# Editing a helical minibinder against a cystatin domain-containing protein

The starting design is a 78-residue minibinder that lays its second and third helices across loops and strands of a cystatin domain-containing protein from Flavobacteriaceae.

Target sequence: MKKIIVLIILCISSIQCINNTNTKQEEIKSETSVGTKENLVGGWQSIEVNSVIKDLASYVKTEKKVDSPIKAISKASTQIVSGRNYRFEMTLENGEIWLAQVYVNLKQEKSITDFKKISN

Starting binder: SDEEEERRRLFIRLYRILRRRVRRRISSPRRFRQMMRFVYNLIGDFLDLIEDEEDEEERERDIRRFILYIDEVIDLVQ

The predicted pose of the binder on its target:
Amino acid sequence: MKKIIVLIILCISSIQCINNTNTKQEEIKSETSVGTKENLVGGWQSIEVNSVIKDLASYVKTEKKVDSPIKAISKASTQIVSGRNYRFEMTLENGEIWLAQVYVNLKQEKSITDFKKISN
Amino acid sequence: SDEEEERRRLFIRLYRILRRRVRRRISSPRRFRQMMRFVYNLIGDFLDLIEDEEDEEERERDIRRFILYIDEVIDLVQ
Repeated sequence: MKKIIVLIILCISSIQCINNTNTKQEEIKSETSVGTKENLVGGWQSIEVNSVIKDLASYVKTEKKVDSPIKAISKASTQIVSGRNYRFEMTLENGEIWLAQVYVNLKQEKSITDFKKISN
Repeated sequence: SDEEEERRRLFIRLYRILRRRVRRRISSPRRFRQMMRFVYNLIGDFLDLIEDEEDEEERERDIRRFILYIDEVIDLVQ
């Protein structure tokens, strides 16, 4: 079980954090809550590839204009922030493997925060 | 101002709704307090995120989405 970092999330207030950090996708300052269910915020948790992840992969394919069909989605994980980060691998029919990270904000708007090829 | 008062009323409304949802699912007093500190700050972030929304129906949809997000967080950490 991963540590849950529970924090007064003053530093990750996407609106007013330090004026020069506009980074919902960047680090979240968290304080660890010690005890059972320690993964309150800040830690990455593996999750099943469910309909949410499949929808996010489709969103990434569309937004990044990926021409190859998606063959498989794997290694999904999520991180609680002010909003929610998702990571997963997209294996394309063309043999490429891409790592995608999607941020979903507090009103469920999506943005792609990382999309990089990890296959050779 | 009317905007500040509306923000305050919405903050209190959301805090009460979310506190009840957390109380039902998190029995540890320590974890309850920690979750409520998280919720308190998130309400602020949410209200900032929607402060320029003029359409009332859009605001109500976004409020429902925010409450669902908190439910998801509660489920994830149990």

Binder Leu42, Phe46, Leu49, Phe66 and Tyr69 gather around target Leu106, while other hydrophobic side chains cover target Leu40, Val41 and Ile80. Acidic binder residues pair with target Arg84 and Lys107. All structures here are predicted, and each edit's effect is inferred from computation, not measured. Every trial edits the incumbent, the best binder so far.

## The rim of the interface

Binder Gln34 grazes target Leu40, and binder Leu76 rests on target Gln45 and Ile80. What do Gln34Leu and Leu76Glu do?

Computed binding goes up, and both edits carry forward. Leu34 settles against target Leu40, and Glu76 forms a salt bridge with target Arg84. Either the added hydrophobic cover or the charge pairing could account for the gain.

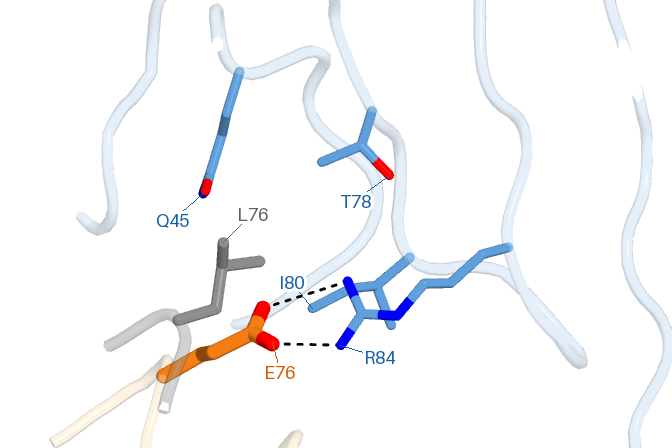
Leu76Glu near target Gln45, Ile80 and Arg84, with the old side chain gray, the new one orange and target residues blue. These views use one predicted model apiece and draw its polar contacts as dashes; the text follows the consensus of the predictions, so the two can differ.

Binder Asp62 lies against target Lys107, and binder Phe66 against target Leu106. How does Asp62Ile with Phe66Trp fare?

It ranks lower and is dropped. Both positions keep their partners, but the pose shifts and binder Met35, Phe46 and Leu49 lose contacts. The bulkier tryptophan may disturb the fit, despite newly reaching target Ile12.

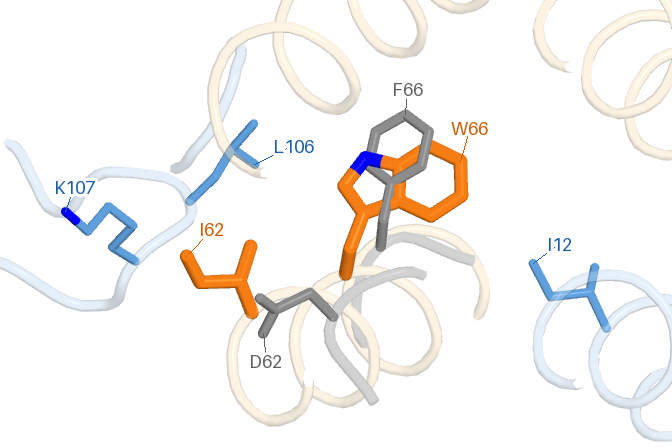
Phe66Trp and Asp62Ile near target Ile12, Leu106 and Lys107.

Neither Tyr40 nor Glu58 of the binder steadily touches the target. What follows from Tyr40Ala and Glu58Leu?

The ranking hardly moves, and the incumbent stays. The replacements also lack steady contacts, which probably explains the indifference.

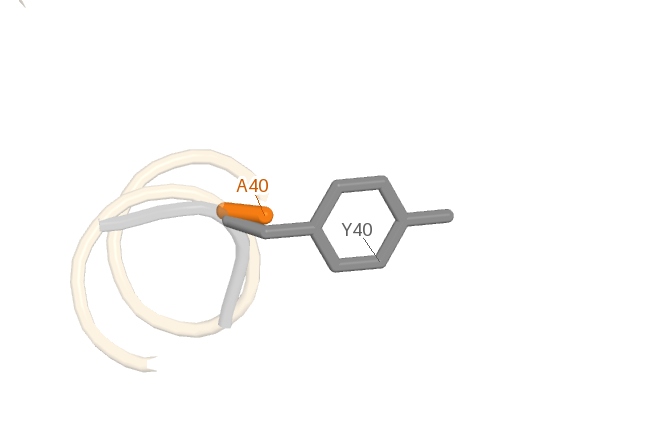
Tyr40Ala, with no target residue near enough to draw.

## Around target Leu40, Val41 and Ile80

Binder Phe38 touches target Val41, while binder Asn41 has no steady partner. What happens with Phe38Val and Asn41Gln?

Computed binding is about level, and neither edit is kept. Val38 loses hold of target Val41, and Gln41 only brushes target Ile4. The contacts do not explain why the loss costs so little.

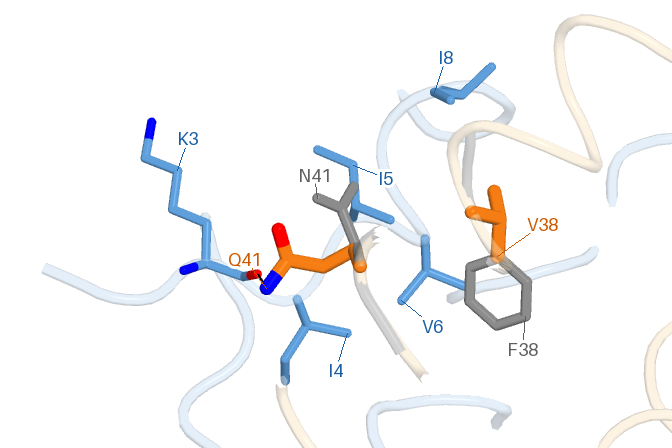
Phe38Val and Asn41Gln near target Ile4, Ile5 and Ile8.

Binder Arg30 skims target Lys37 and Glu38. What if Arg30Phe is combined with Glu58Gln, away from the interface?

The modelled interaction gets weaker, so the incumbent stands. Neither new residue finds a steady partner, and binder Arg31 and Met35 leave target Leu40. Removing a positive charge near target Glu38 may loosen this edge.

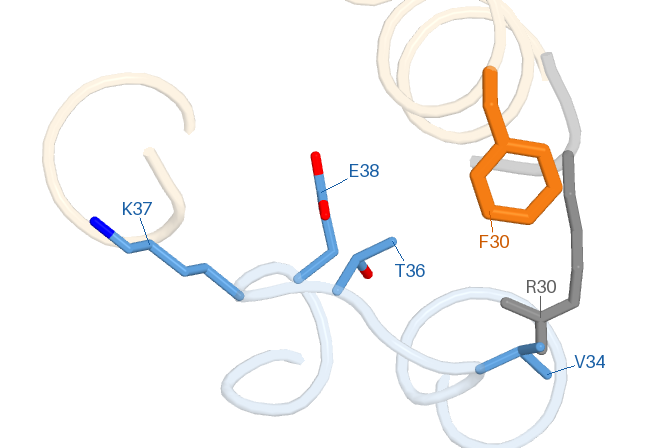
Arg30Phe near target Lys37 and Glu38.

Binder Glu72 forms a salt bridge with target Arg84, and binder Val73 sits on target Ile80. Where do Glu72Ser and Val73Leu leave the design?

It ranks lower, and the pair is discarded. Leu73 still meets target Ile80, but the short, neutral Ser72 cannot keep the salt bridge. That loss is a plausible cause, though leucine's extra bulk may contribute.

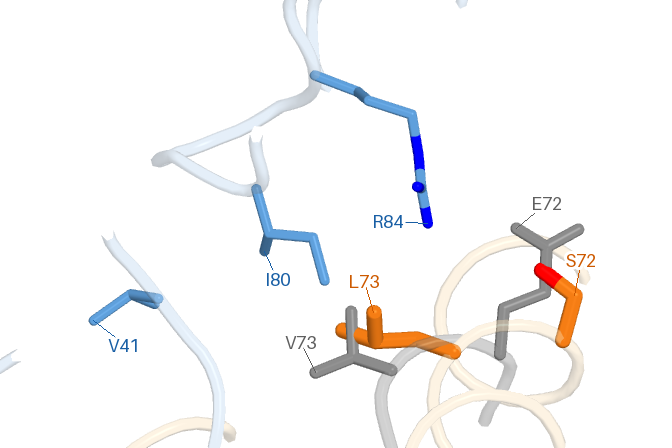
Val73Leu and Glu72Ser near target Val41, Ile80 and Arg84.

## The target loops at Ser82 and Leu106

Binder Tyr69 lies on target Gly83 and Leu106 and hydrogen-bonds to the backbone of target Val81 and Gly83. What does Tyr69Phe do alongside Phe38Tyr, at the position touching target Val41?

Computed binding is essentially unchanged, and the incumbent remains. Phe69 keeps the packing but loses the hydrogen bonds, while Tyr38 touches target Val41 and Ile80 and bonds to the backbone of target Val81. One hydroxyl may compensate for the other.

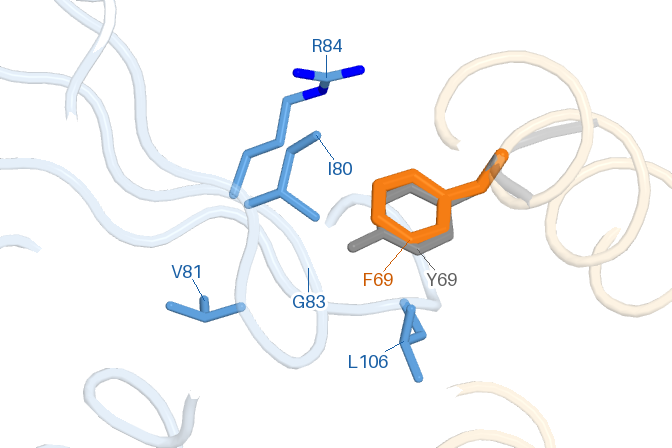
Tyr69Phe near target Val81, Gly83 and Leu106.

Binder Leu49 spans target Asn105, Leu106 and Lys107, and binder Phe38 still meets target Val41. What comes of Phe38His and Leu49Thr?

Computed binding goes down sharply, and both are dropped. His38 retains target Val41, but Thr49 reaches only target Lys107, and packing elsewhere on target Leu40 and Leu106 thins. Smaller, more polar side chains probably cover these hydrophobic patches poorly, though the blame cannot be divided.

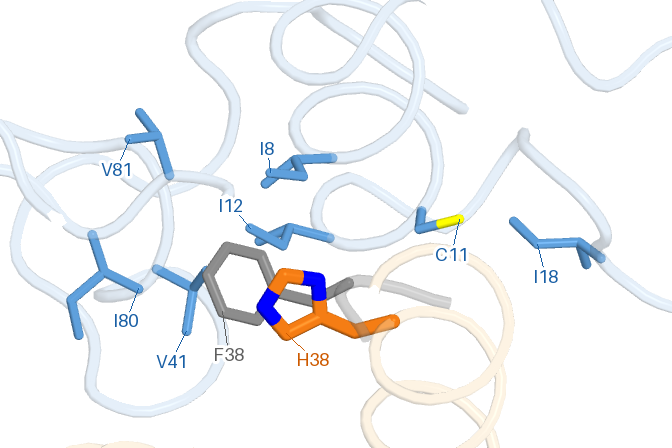
Phe38His near target Val41, Ile80 and Val81.

Binder Asp45 hydrogen-bonds to target Ser82, whereas binder Arg37 makes no lasting contact. How do Arg37Phe and Asp45Thr compare with the incumbent?

The variant ranks lower and is set aside. Phe37 finds no partner, and Thr45 trades the hydrogen bond for contact with target Leu106. Aspartate's carboxylate seems the better match for the serine hydroxyl.

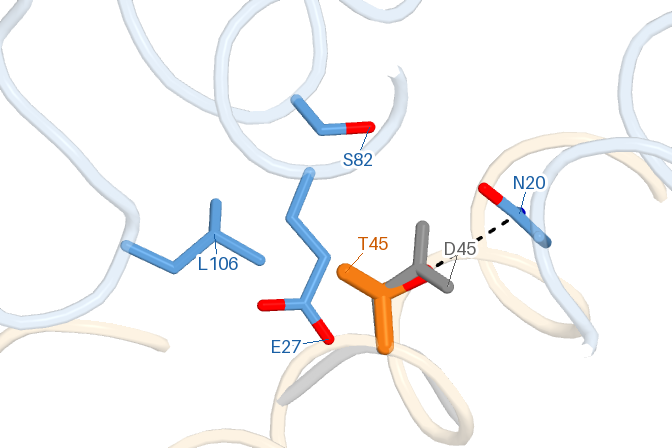
Asp45Thr near target Ser82 and Leu106.

Binder Arg65 only brushes target Lys107 and Gln108. What does Arg65Ile do alone?

The modelled interaction gets stronger, making this the incumbent. Ile65 nestles against both target residues. A compact hydrophobic group probably suits their side-chain carbons, and it also removes a positive charge from beside the lysine.

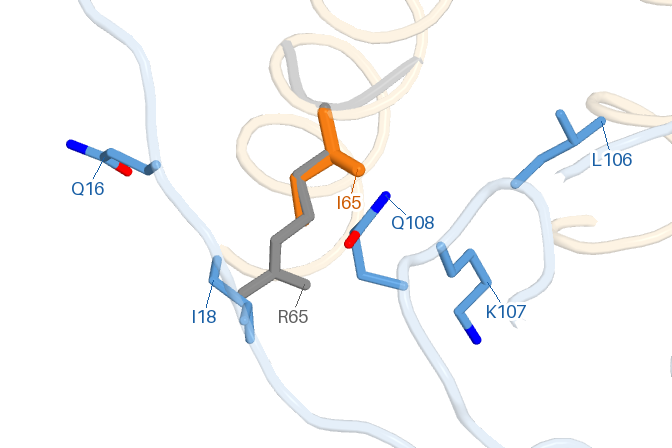
Arg65Ile near target Leu106, Lys107 and Gln108.

## Binder helix 3 and its neighbours

Binder Glu60 has no steady contact, while binder Tyr69 bonds to the backbone of target Val81 and Gly83. What is the effect of Glu60Tyr with Tyr69Ile?

The design ranks far lower and is discarded. No reliable pose emerges, so new contacts cannot be read. Losing tyrosine's ring and hydroxyl at position 69 is the likelier cause.

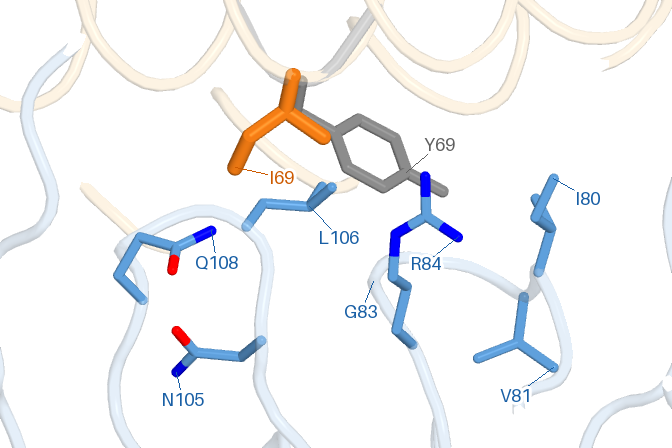
Tyr69Ile laid onto the earlier pose, near target Val81, Gly83 and Leu106.

Binder Glu72 and Glu76 both form salt bridges with target Arg84. What happens with Glu72Arg and Glu76Arg?

Computed binding goes down steeply, and the incumbent stays. The binder has no dependable placement, plausibly because attraction to the target arginine has turned into repulsion.

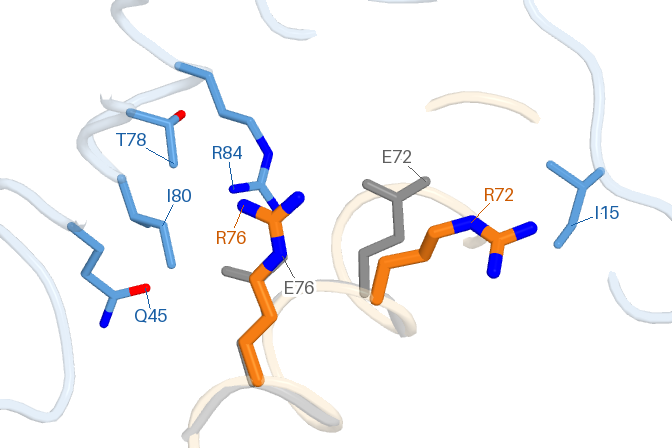
Glu76Arg and Glu72Arg laid onto the earlier pose, near target Gln45, Ile80 and Arg84.

Binder Leu34 and Val77 both lean on target Leu40. How does the design respond to Leu34Asn and Val77Asn?

It ranks about the same, and neither edit is adopted. Asn77 still meets target Leu40, while Asn34 merely grazes that residue and target Glu38. This tolerance hints that Glu76 mattered more than Leu34 in the first trial, without proving it.

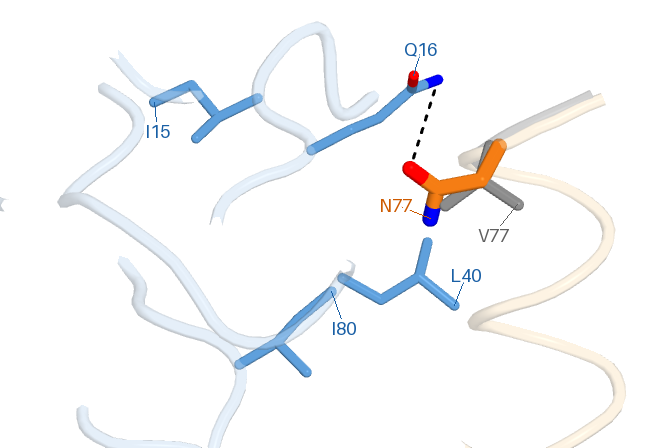
Val77Asn near target Leu40 and Ile80.

Binder Leu14, in helix 1, has no steady partner. What does Leu14Phe do together with Val77Ile, at the contact with target Leu40?

The modelled interaction holds roughly steady, leaving the incumbent in place. Ile77 keeps the same partner, and Phe14 meets target Ile8 and Ile12. These added contacts near the target's N-terminus apparently bring little.

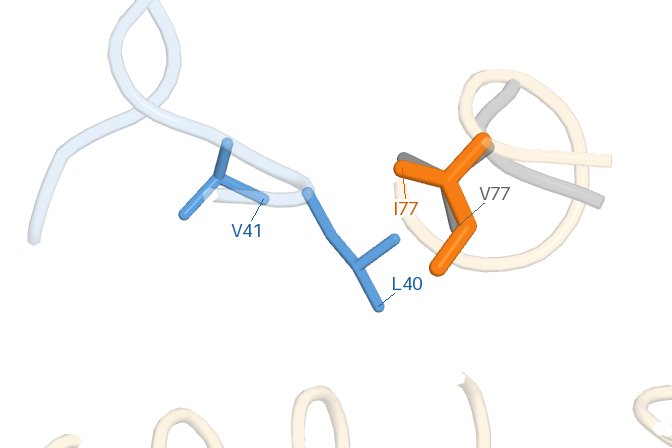
Val77Ile near target Leu40 and Val41.

Binder Leu49 and Tyr69 both touch target Leu106, and the tyrosine also bonds to the target's backbone. What results from Leu49Gln and Tyr69Thr?

The modelled interaction gets much weaker, and the pair is dropped. The pose is too uncertain to interpret, but losing hydrophobic cover around target Leu106 is a reasonable explanation.

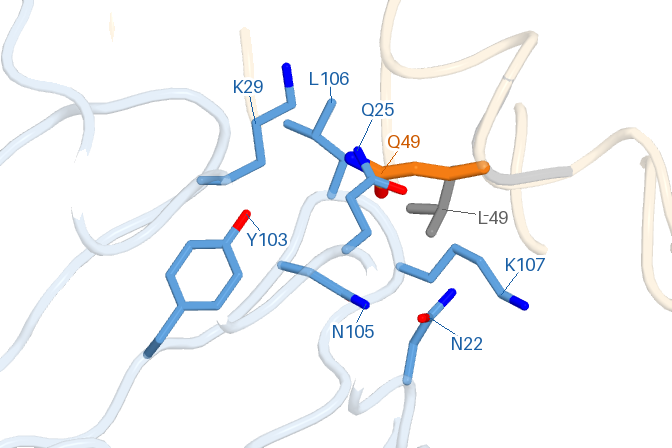
Leu49Gln laid onto the earlier pose, near target Asn105, Leu106 and Lys107.

Binder Tyr69 rests on target Gly83 and Leu106, and binder Val77 on target Leu40. What if Tyr69Ile is paired with Val77Met?

The variant ranks far lower, has no trustworthy pose and is not kept. Every variant with isoleucine or threonine at position 69 falls steeply, whereas the one with phenylalanine holds level. That points to the aromatic ring, although each carries a second edit.

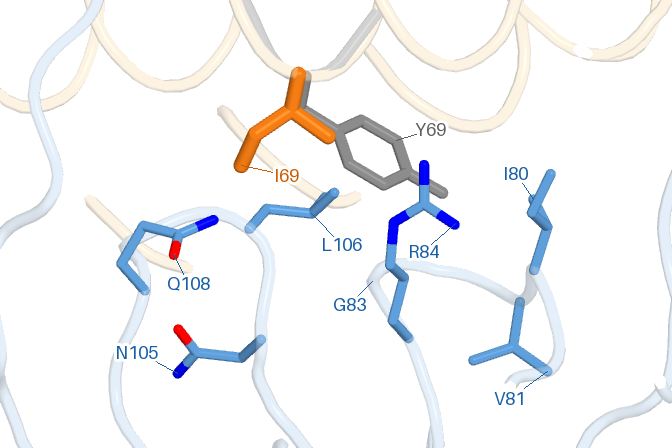
Tyr69Ile laid onto the earlier pose, beside target Gly83, Arg84 and Leu106.

## The middle of binder helix 2 and target Lys107

Binder Leu42 contacts target Ser82 and Leu106, and binder Asp62 forms a salt bridge with target Lys107. What do Leu42Thr and Asp62Tyr bring?

Computed binding goes up, and both join the incumbent. Thr42 keeps both partners, and Tyr62 lies against the lysine without a salt bridge. Threonine may suit a partly polar site, or the ring may cover the lysine's carbon chain well; the trial cannot separate them.

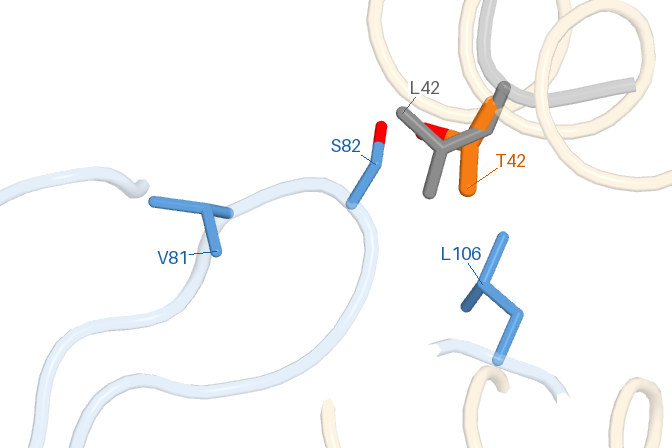
Leu42Thr near target Val81, Ser82 and Leu106.

Binder Phe38 now touches target Val41, Ile80 and Val81. How does Phe38Ile fare alone?

It ranks lower, so phenylalanine stays. Ile38 reaches only target Val41, and binder Arg31 and Met35 slip off target Leu40. The ring's reach seems useful here, though the earlier tolerance of valine suggests that its value depends on the surrounding sequence.

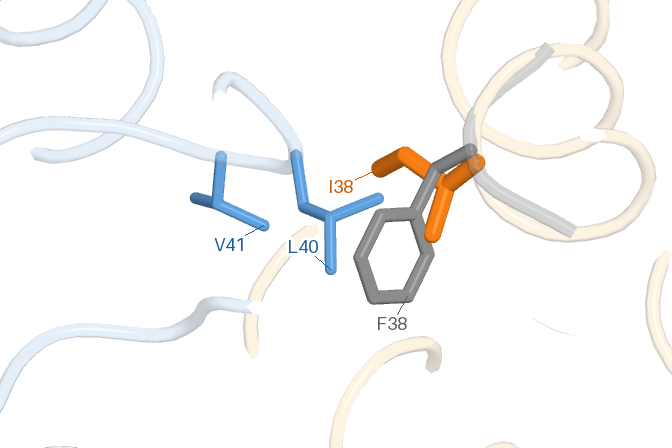
Phe38Ile near target Leu40 and Val41.

## The whole interface

The best design overall carries Gln34Leu, Leu42Thr, Asp62Tyr, Arg65Ile and Leu76Glu. It ranks far higher than the start, and its interface is confidently predicted.

Final binder: SDEEEERRRLFIRLYRILRRRVRRRISSPRRFRLMMRFVYNTIGDFLDLIEDEEDEEERERYIRIFILYIDEVIDEVQ

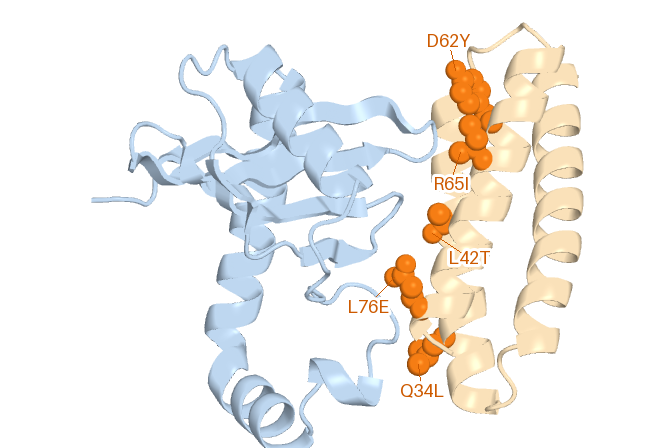
The final complex, with the target pale blue, the binder pale orange and side chains that differ from the start as orange spheres.

The predictions favor a hydrophobic cluster around target Leu106, built from binder Phe46, Leu49, Phe66 and an aromatic ring at position 69. Beside it they favor binder Ile65 against target Gln108 and, as a pair, binder Thr42 and Tyr62. An aromatic residue at binder position 38 suits target Val41, Ile80 and Val81, while binder Met35 covers target Leu40. The preferred polar partners are acidic: binder Asp45 for target Ser82, and binder Glu72 and Glu76 for target Arg84. Binder positions 34 and 77 appear permissive.

Judging largely from paired edits, the predictions disfavor positive charges facing target Arg84, short branched residues at binder position 69 and polar ones at position 49. They show no benefit from extra contacts near the target's N-terminus.